Client: The target is a gamma carbonic anhydrase family protein from Oscillospiraceae.

Target sequence: MKKPSIASSVFLAQGAQIVGDVTIGEHSSVWYNAVLRGDCAPIVVGRDTNIQDAAVLHCSQKAPTIVGDGVTVGHTAILHSCTVGNHSLIGMGAIVLDQAVIGKECLIGAGALVTPRTVIPDGSLVVGSPAKVKRTLTQEEKEQLRENALEYLALSQKAMQEN

Starting minibinder: SSPKLRRLRRVVLRALLRRIRSNRKFQRLSRRKKRRVRRLARMIIAQYNPYAYDEDYDDEYNEEDEAYVTRLARILIDVA

Predicted complex (target, then binder):
């Protein structure tokens, strides 16, 4: 089993479990009790991405999970063999399943269930179980997604200094 | 897997790799990063199965496949 490749600027909170073929880019953060388990296929996390408390990233056999740059993966969210574009926000408790592709600058609502193979266009607001595109986000809403990720970047840098 | 699924995967992979190769950001990646992008692309398409949740899915390359490929190529290049 391959060992994780984690950039030195990444904040790893207590209880974070990172196993196997996991790559994490610069300035990303993995928060308390999150699990990234790359034992069945690779997990790739870009830069400036925050994987919040108790979120789970895992894979079906040979089916990678790919998370872009500046992504927020909310508390207890589950990402399983899916692909998430840059600057998207995965709401707390959302579940994104195999072969789903979430475009860039999307907001996946809290508790949403993105079913397998669902393709979400860039800039979408997505809600429900099963999840449906409700509308396109405004430019202001897209900026809020970036601000949320920047907020977590600042929190992670503060946490690293206080250790 | 069925012959239709294998044929569709070949066509989809070819389309995905073509979009990746023509992308200027990809062209500027290091050799190691280019190899990683292609490897991830192959792994993902090897598991691509639109029939699993839609038994009436079109067996020819269609607009849904194109949308999938377009967004996937972009994400893979960006995370490299």
């Amino acid at each position: 089993m391959k060992k994780p490749s984690i950039a030195s600027s990444v904040f790893l909170a207590q209880g974070a479990q990172i196993v196997g073929d996991v790559t994490i880019g610069e300035h990303s953060s993995v928060w308390y009790n999150a699990v990234l388990r790359g034992d069945c296929a690779p997990i790739v996390v870009g830069r400036d991405t925050n994987i919040q408390d108790a979120a789970v990233l895992h894979c079906s056999q040979k089916a990678p999970t790919i998370v872009g740059d500046g992504v927020t993966v909310g508390h207890t969210a589950i990402l399983h063999s899916c692909t998430v574009g840059n600057h998207s926000l995965i709401g707390m408790g959302a579940i994104v399943l195999d072969q789903a592709v979430i475009g860039k600058e999307c907001l996946i609502g809290a508790g949403a269930l993105v079913t397998p193979r669902t393709v979400i266009p860039d800039g979408s607001l997505v809600v429900g179980s099963p999840a449906k595109v409700k509308r396109t986000l405004t430019q202001e809403e897209k900026e809020q997604l970036r601000e949320n990720a920047l907020e977590y970047l600042a929190l992670s840098q503060k946490a690293m200094q206080e250790n | 897997s069925s012959p239709k699924l294998r044929r569709l995967r070949r066509v989809v992979l070819r389309a995905l790799l073509r979009r990746i190769r023509s992308n200027r950001k990809f062209q500027r990646l290091s050799r190691r990063k280019k190899r990683r992008v292609r490897r991830l692309a192959r792994m993902i398409i090897a598991q691509y199965n639109p029939y699993a949740y839609d038994e009436d899915y079109d067996d020819e390359y269609n607009e849904e496949d194109e949308a999938y490929v377009t967004r996937l190529a972009r994400i893979l290049i960006d995370v490299a």

Consultant: All structures and binding outcomes here are computed, not measured.

Client: What does p.Thr70Val do? The binder's Thr70, in helix 4, has no steady target contact.

Consultant: It scores above the starting design and becomes the incumbent. Val70 makes no steady contact either, and the binder's Arg71 stops packing against target Pro121. The contacts don't explain the gain.

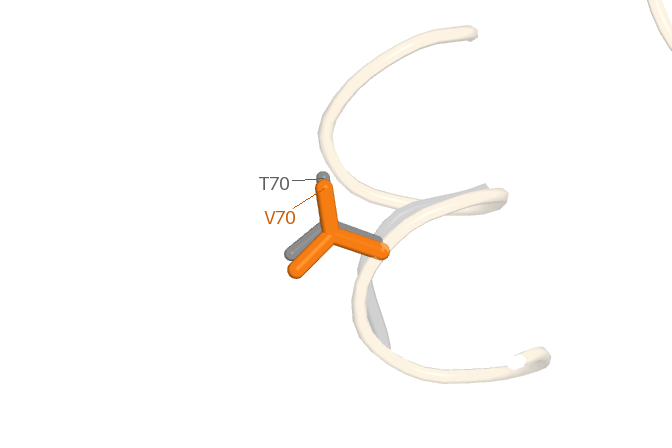
p.Thr70Val, with the old side chain gray and the new one orange; target residues, blue in these close-ups, are too distant to appear. Only one of the repeated predictions is pictured each time, with dashes for its possible hydrogen bonds; the text goes by what most predictions agree on, which may be fewer bonds.

Client: And p.Gln47Arg, in helix 3? Gln47 rests against the target's Lys62 and Ala63.

Consultant: Predicted binding is weaker than the incumbent's. Arg47 keeps only Ala63, so losing the packing against Lys62 may be the cost.

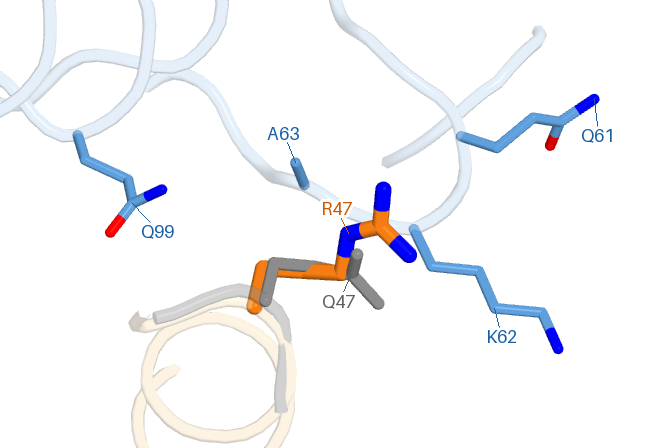
p.Gln47Arg beside target Gln61, Lys62, Ala63 and Gln99.

Client: The binder's loop residue Pro50 lies against target Arg117. How does p.Pro50Asp fare?

Consultant: It scores far below the incumbent, with no reliable placement on the target. Aspartate could in principle pair with arginine, but the proline ring may be needed to shape this loop.

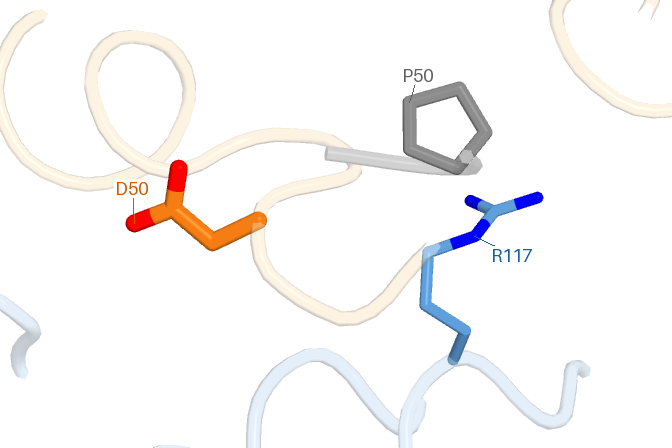
p.Pro50Asp, superimposed on the earlier pose, near target Arg117.

Client: What about p.Leu40Ile? In helix 3, Leu40 touches the target's Pro42, Pro64 and Ile66.

Consultant: This candidate ranks below the incumbent. Ile40 reaches only Ile66. Isoleucine is just as hydrophobic but branches closer to the backbone, which probably keeps it from spanning the prolines.

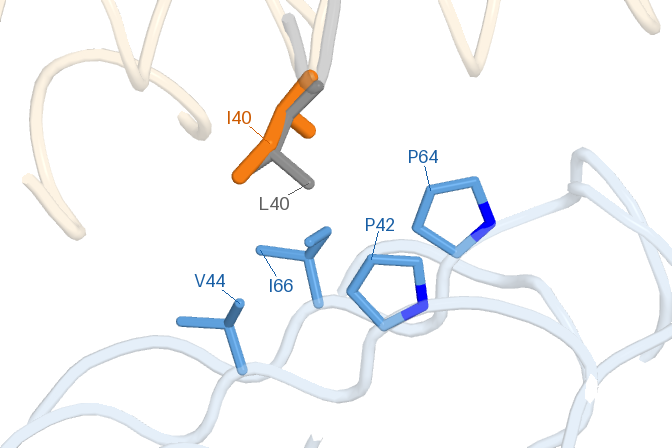
p.Leu40Ile among target Pro42, Val44, Pro64 and Ile66.

Client: Next is p.Tyr48Pro, at a loop position that only grazes target Gln99.

Consultant: Predicted binding is much weaker. Pro48 still grazes Gln99, but its neighbours rearrange. Binder Gln47 trades target Lys62 for Gln99, Asn49 meets Arg117, and Tyr51 replaces Tyr53 against Pro116. Proline's restricted backbone likely redirects the loop.

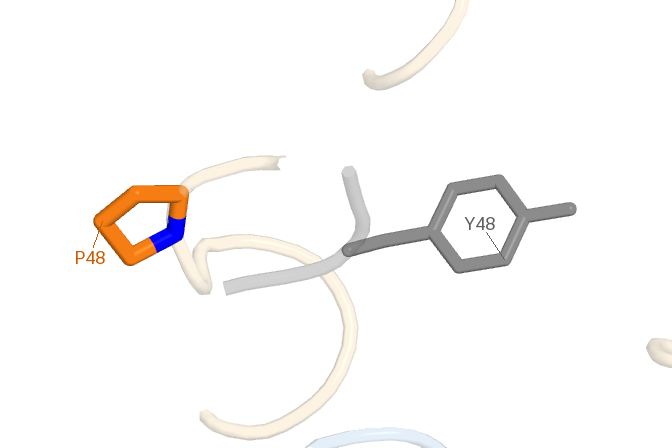
p.Tyr48Pro, with the old binder superimposed on the new pose and no target residue near enough to show.

Client: Take p.Met43Trp + p.Arg74Asp. Met43 sits against target Pro42, Lys62 and Pro64, while Arg74 forms a salt bridge with target Asp122.

Consultant: The pair falls far below the incumbent, and the pose is uncertain. Tryptophan may fit poorly where flexible methionine sat, and Asp74 would face a like charge. Either could be responsible.

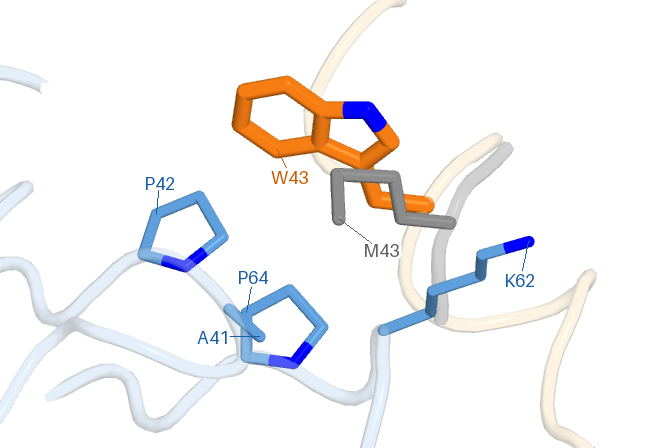
p.Met43Trp beside target Ala41, Pro42, Lys62 and Pro64.

Client: How does p.Gln47Asn compare, shortening the side chain that touches target Lys62 and Ala63?

Consultant: It scores below the incumbent. Asn47 keeps Ala63 and hydrogen-bonds to the backbone of Lys62, but no longer packs against that residue. As with arginine, the lost packing may matter, and the new bond apparently doesn't compensate.

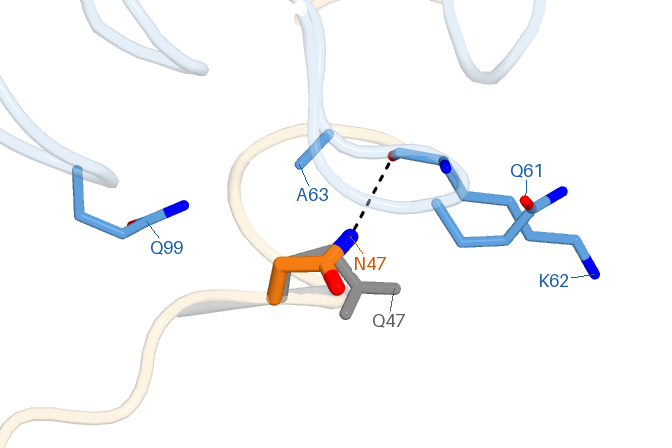
p.Gln47Asn near target Gln61, Lys62, Ala63 and Gln99.

Client: And p.Arg36Lys + p.Met43Ile? Both are in helix 3, where Arg36 hydrogen-bonds to target Thr23 and Met43 covers Pro42, Lys62 and Pro64.

Consultant: Predicted binding drops sharply, and no dependable pose emerges. Lysine keeps the charge but lacks arginine's broad hydrogen-bonding tip, while isoleucine has less reach than methionine. Their effects can't be separated.

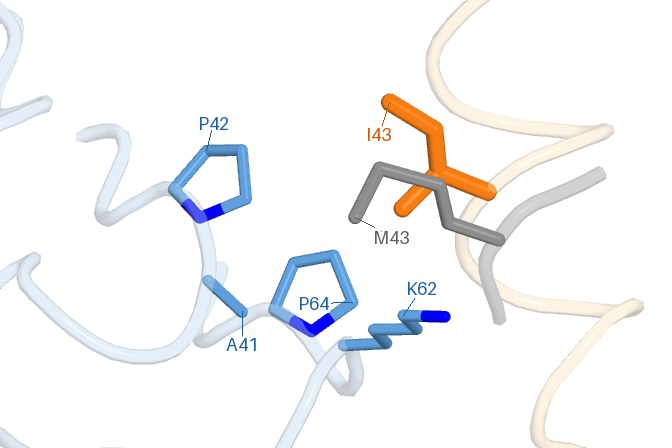
p.Met43Ile against target Ala41, Pro42, Lys62 and Pro64.

Client: What happens with p.Arg36Glu + p.Ile44Val? That changes the partner of target Thr23 and a residue resting on target Pro64.

Consultant: It lands far below the incumbent, again without a trustworthy pose. Glutamate cannot donate arginine's hydrogen bond, and the smaller valine may leave a gap over Pro64. Either or both may contribute.

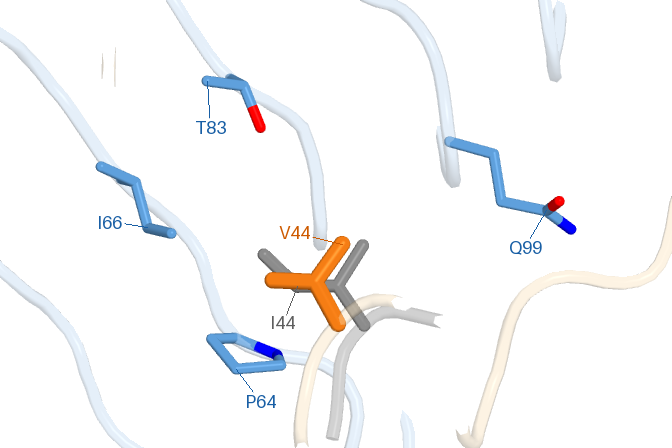
p.Ile44Val near target Pro64, Ile66, Thr83 and Gln99.

Client: Consider p.Gln47Asp + p.Asp78Arg. Gln47 contacts target Lys62 and Ala63, and Asp78, in helix 4, just brushes target Asp69 and Asn86.

Consultant: Predicted binding is far weaker, with the binder's position unresolved. Aspartate may be too short to pack against Lys62, but the charge reversal at binder position 78 could also be the cause.

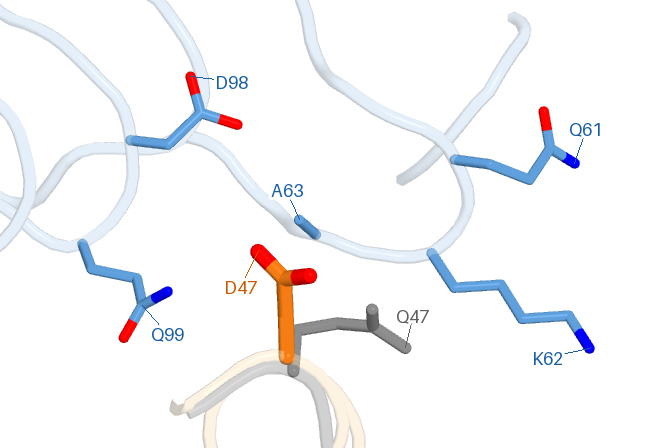
p.Gln47Asp with target Gln61, Lys62, Ala63, Asp98 and Gln99.

Client: What of p.Arg36Ser + p.Arg71Glu? Arg36 bonds to target Thr23, and Arg71 skims target Val101 and the stretch from Val119 to Asp122.

Consultant: This one scores far below the incumbent. Ser36 has no lasting contact, Glu71 puts negative charge near Asp122, and binder Leu76 leaves target Ile66. Lost reach and repulsion are both plausible reasons.

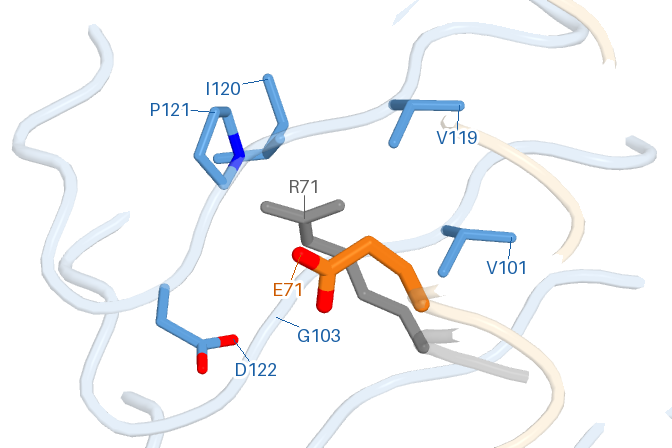
p.Arg71Glu beside target Val101, Gly103, Val119, Ile120, Pro121 and Asp122.

Client: Then p.Arg38Leu + p.Asp78Glu? Arg38, in helix 3, makes no steady contact, and Asp78 lightly touches target Asp69 and Asn86.

Consultant: Predicted binding is stronger, and both mutations join p.Thr70Val in the new incumbent. Leu38 also lacks a steady contact. Glu78 hydrogen-bonds to Asn86, and binder Arg74 now packs against target Lys104. Glutamate's extra length may help, though neither mutation is tested alone.

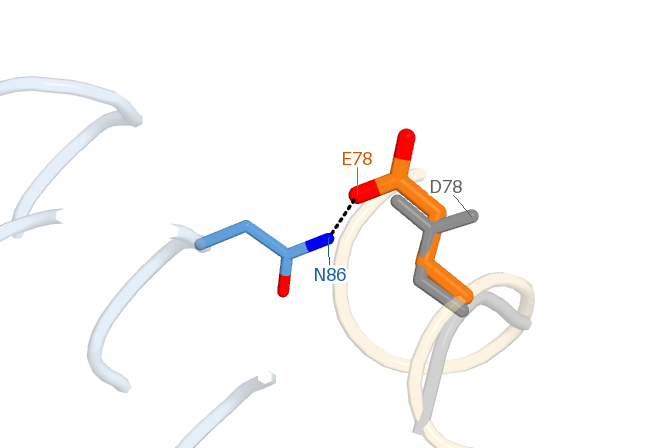
p.Asp78Glu next to target Asn86.

Client: How about p.Arg36Tyr? In this incumbent, Arg36 bonds to target Thr23 and lies against both it and Val44.

Consultant: The candidate scores below the incumbent. Tyr36 makes only glancing contact with those residues. A rigid ring probably follows this strand surface less well than a long, flexible arginine.

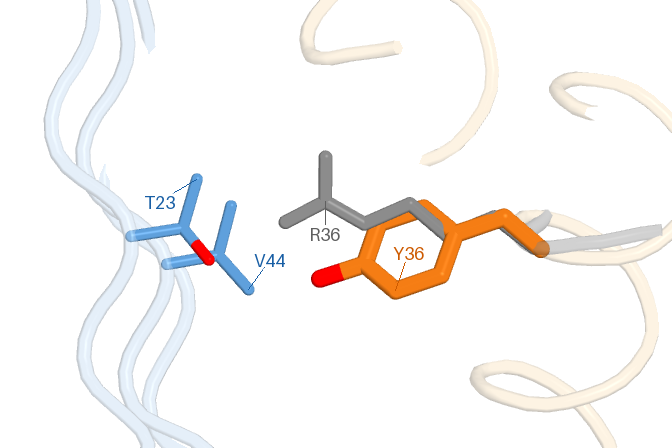
p.Arg36Tyr over target Thr23 and Val44.

Client: What does p.Gln47Arg + p.Tyr68Arg give? Gln47 touches target Lys62 and Ala63, and Tyr68, in helix 4, rests on target Val101 and Val119.

Consultant: It scores far above the incumbent and takes its place. Arg47 packs against both Lys62 and Ala63 this time, and hydrogen-bonds to the backbone of target Gln61. Arg68 bonds to the backbones of target Gln99 and Arg117 while lying against Arg117 and Val119. Elsewhere, binder Ile44 gains a backbone hydrogen bond to Gln99, Tyr48 meets Arg117, and Leu72 meets Val101.

Arginine is well suited to reaching exposed backbone carbonyls, which may draw both helices into a closer fit. Since p.Gln47Arg alone scores lower on an earlier incumbent, the gain likely depends on Arg68 or on the combination.

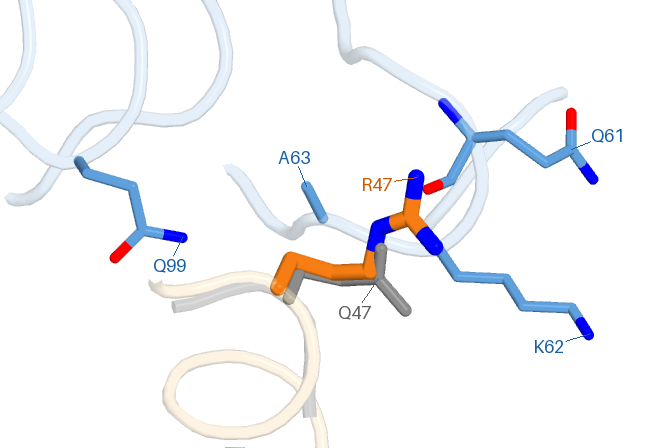
p.Gln47Arg alongside target Gln61, Lys62, Ala63 and Gln99.

Client: And p.Arg39Lys? Arg39, in helix 3, sits near the like-charged target Lys2.

Consultant: Predicted binding is essentially unchanged, so the incumbent stays. Lys39 keeps the same charge near Lys2, which may be why. Binder Arg36 also comes near Lys2 and loses its bond to Thr23, suggesting that this bond alone is not decisive.

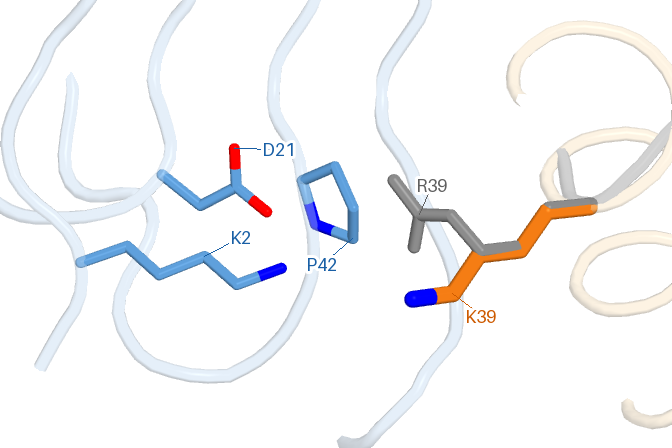
p.Arg39Lys near target Lys2, Asp21 and Pro42.

Client: What about p.Arg36Phe + p.Asp54Glu? Arg36 bonds to target Thr23, while the loop residue Asp54 has no steady partner.

Consultant: The pair scores far below the incumbent. Phe36 packs against target Val44 but cannot bond to Thr23. Glu54 finds no steady partner, and binder Tyr53 loses target Arg117. The ring may fit poorly, as tyrosine's seems to, but the loop change could also contribute.

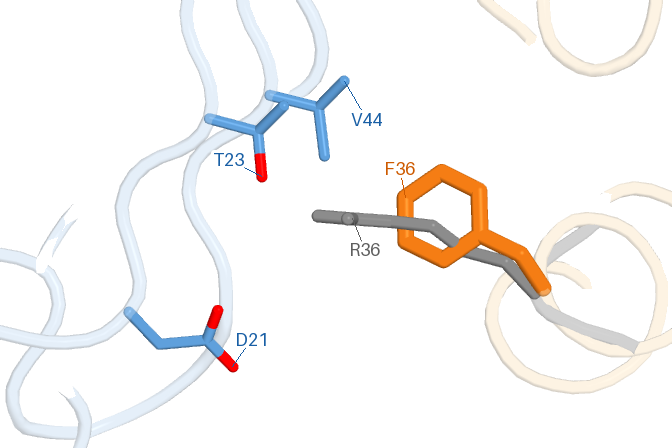
p.Arg36Phe beside target Asp21, Thr23 and Val44.

Client: Which design is best overall?

Consultant: The one carrying p.Arg38Leu + p.Gln47Arg + p.Tyr68Arg + p.Thr70Val + p.Asp78Glu. Its predicted binding is far stronger than the starting design's, and its interface is modelled with confidence.

Final sequence: SSPKLRRLRRVVLRALLRRIRSNRKFQRLSRRKKRRVLRLARMIIARYNPYAYDEDYDDEYNEEDEARVVRLARILIEVA

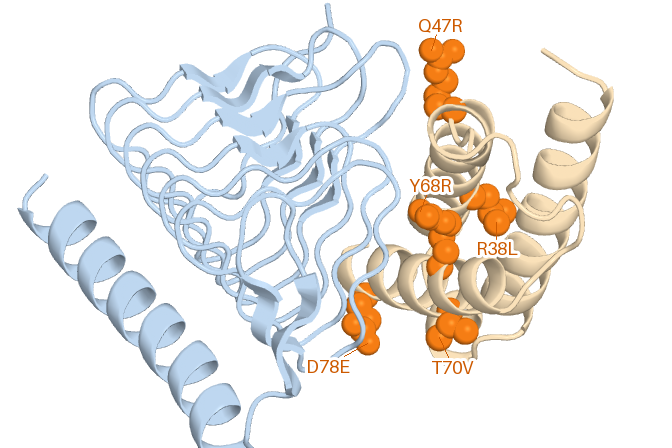
The final complex, with the target pale blue, the binder pale orange and the mutated side chains as orange spheres.

Client: So what does this target want from a binder?

Consultant: The predictions favor two helices with hydrophobic contacts and long polar side chains around them. On helix 3, Leu40, Met43 and Ile44 cover the target patch around Pro42, Pro64 and Ile66, with leucine preferred to isoleucine at 40. On helix 4, Leu72, Ile75, Leu76 and Val79 cover target Val101, Thr83 to Gly85, Ile66 and Val44, although no candidate tests those positions.

Among the polar positions, the predictions favor arginines at 47 and 68 together, reaching the target backbone, and arginine at 36 by target Thr23. The best design also pairs Arg71 and Arg74 with target Asp122, and Glu78 with target Asn86. Position 39 accepts lysine or arginine.

They disfavor a short side chain at 47, an aromatic ring at 36, and disturbing the loop with proline at 48 or aspartate at 50. Acidic residues facing target Asp122 and replacements for Met43 or Ile44 also look worth avoiding, though that evidence comes only from paired mutations.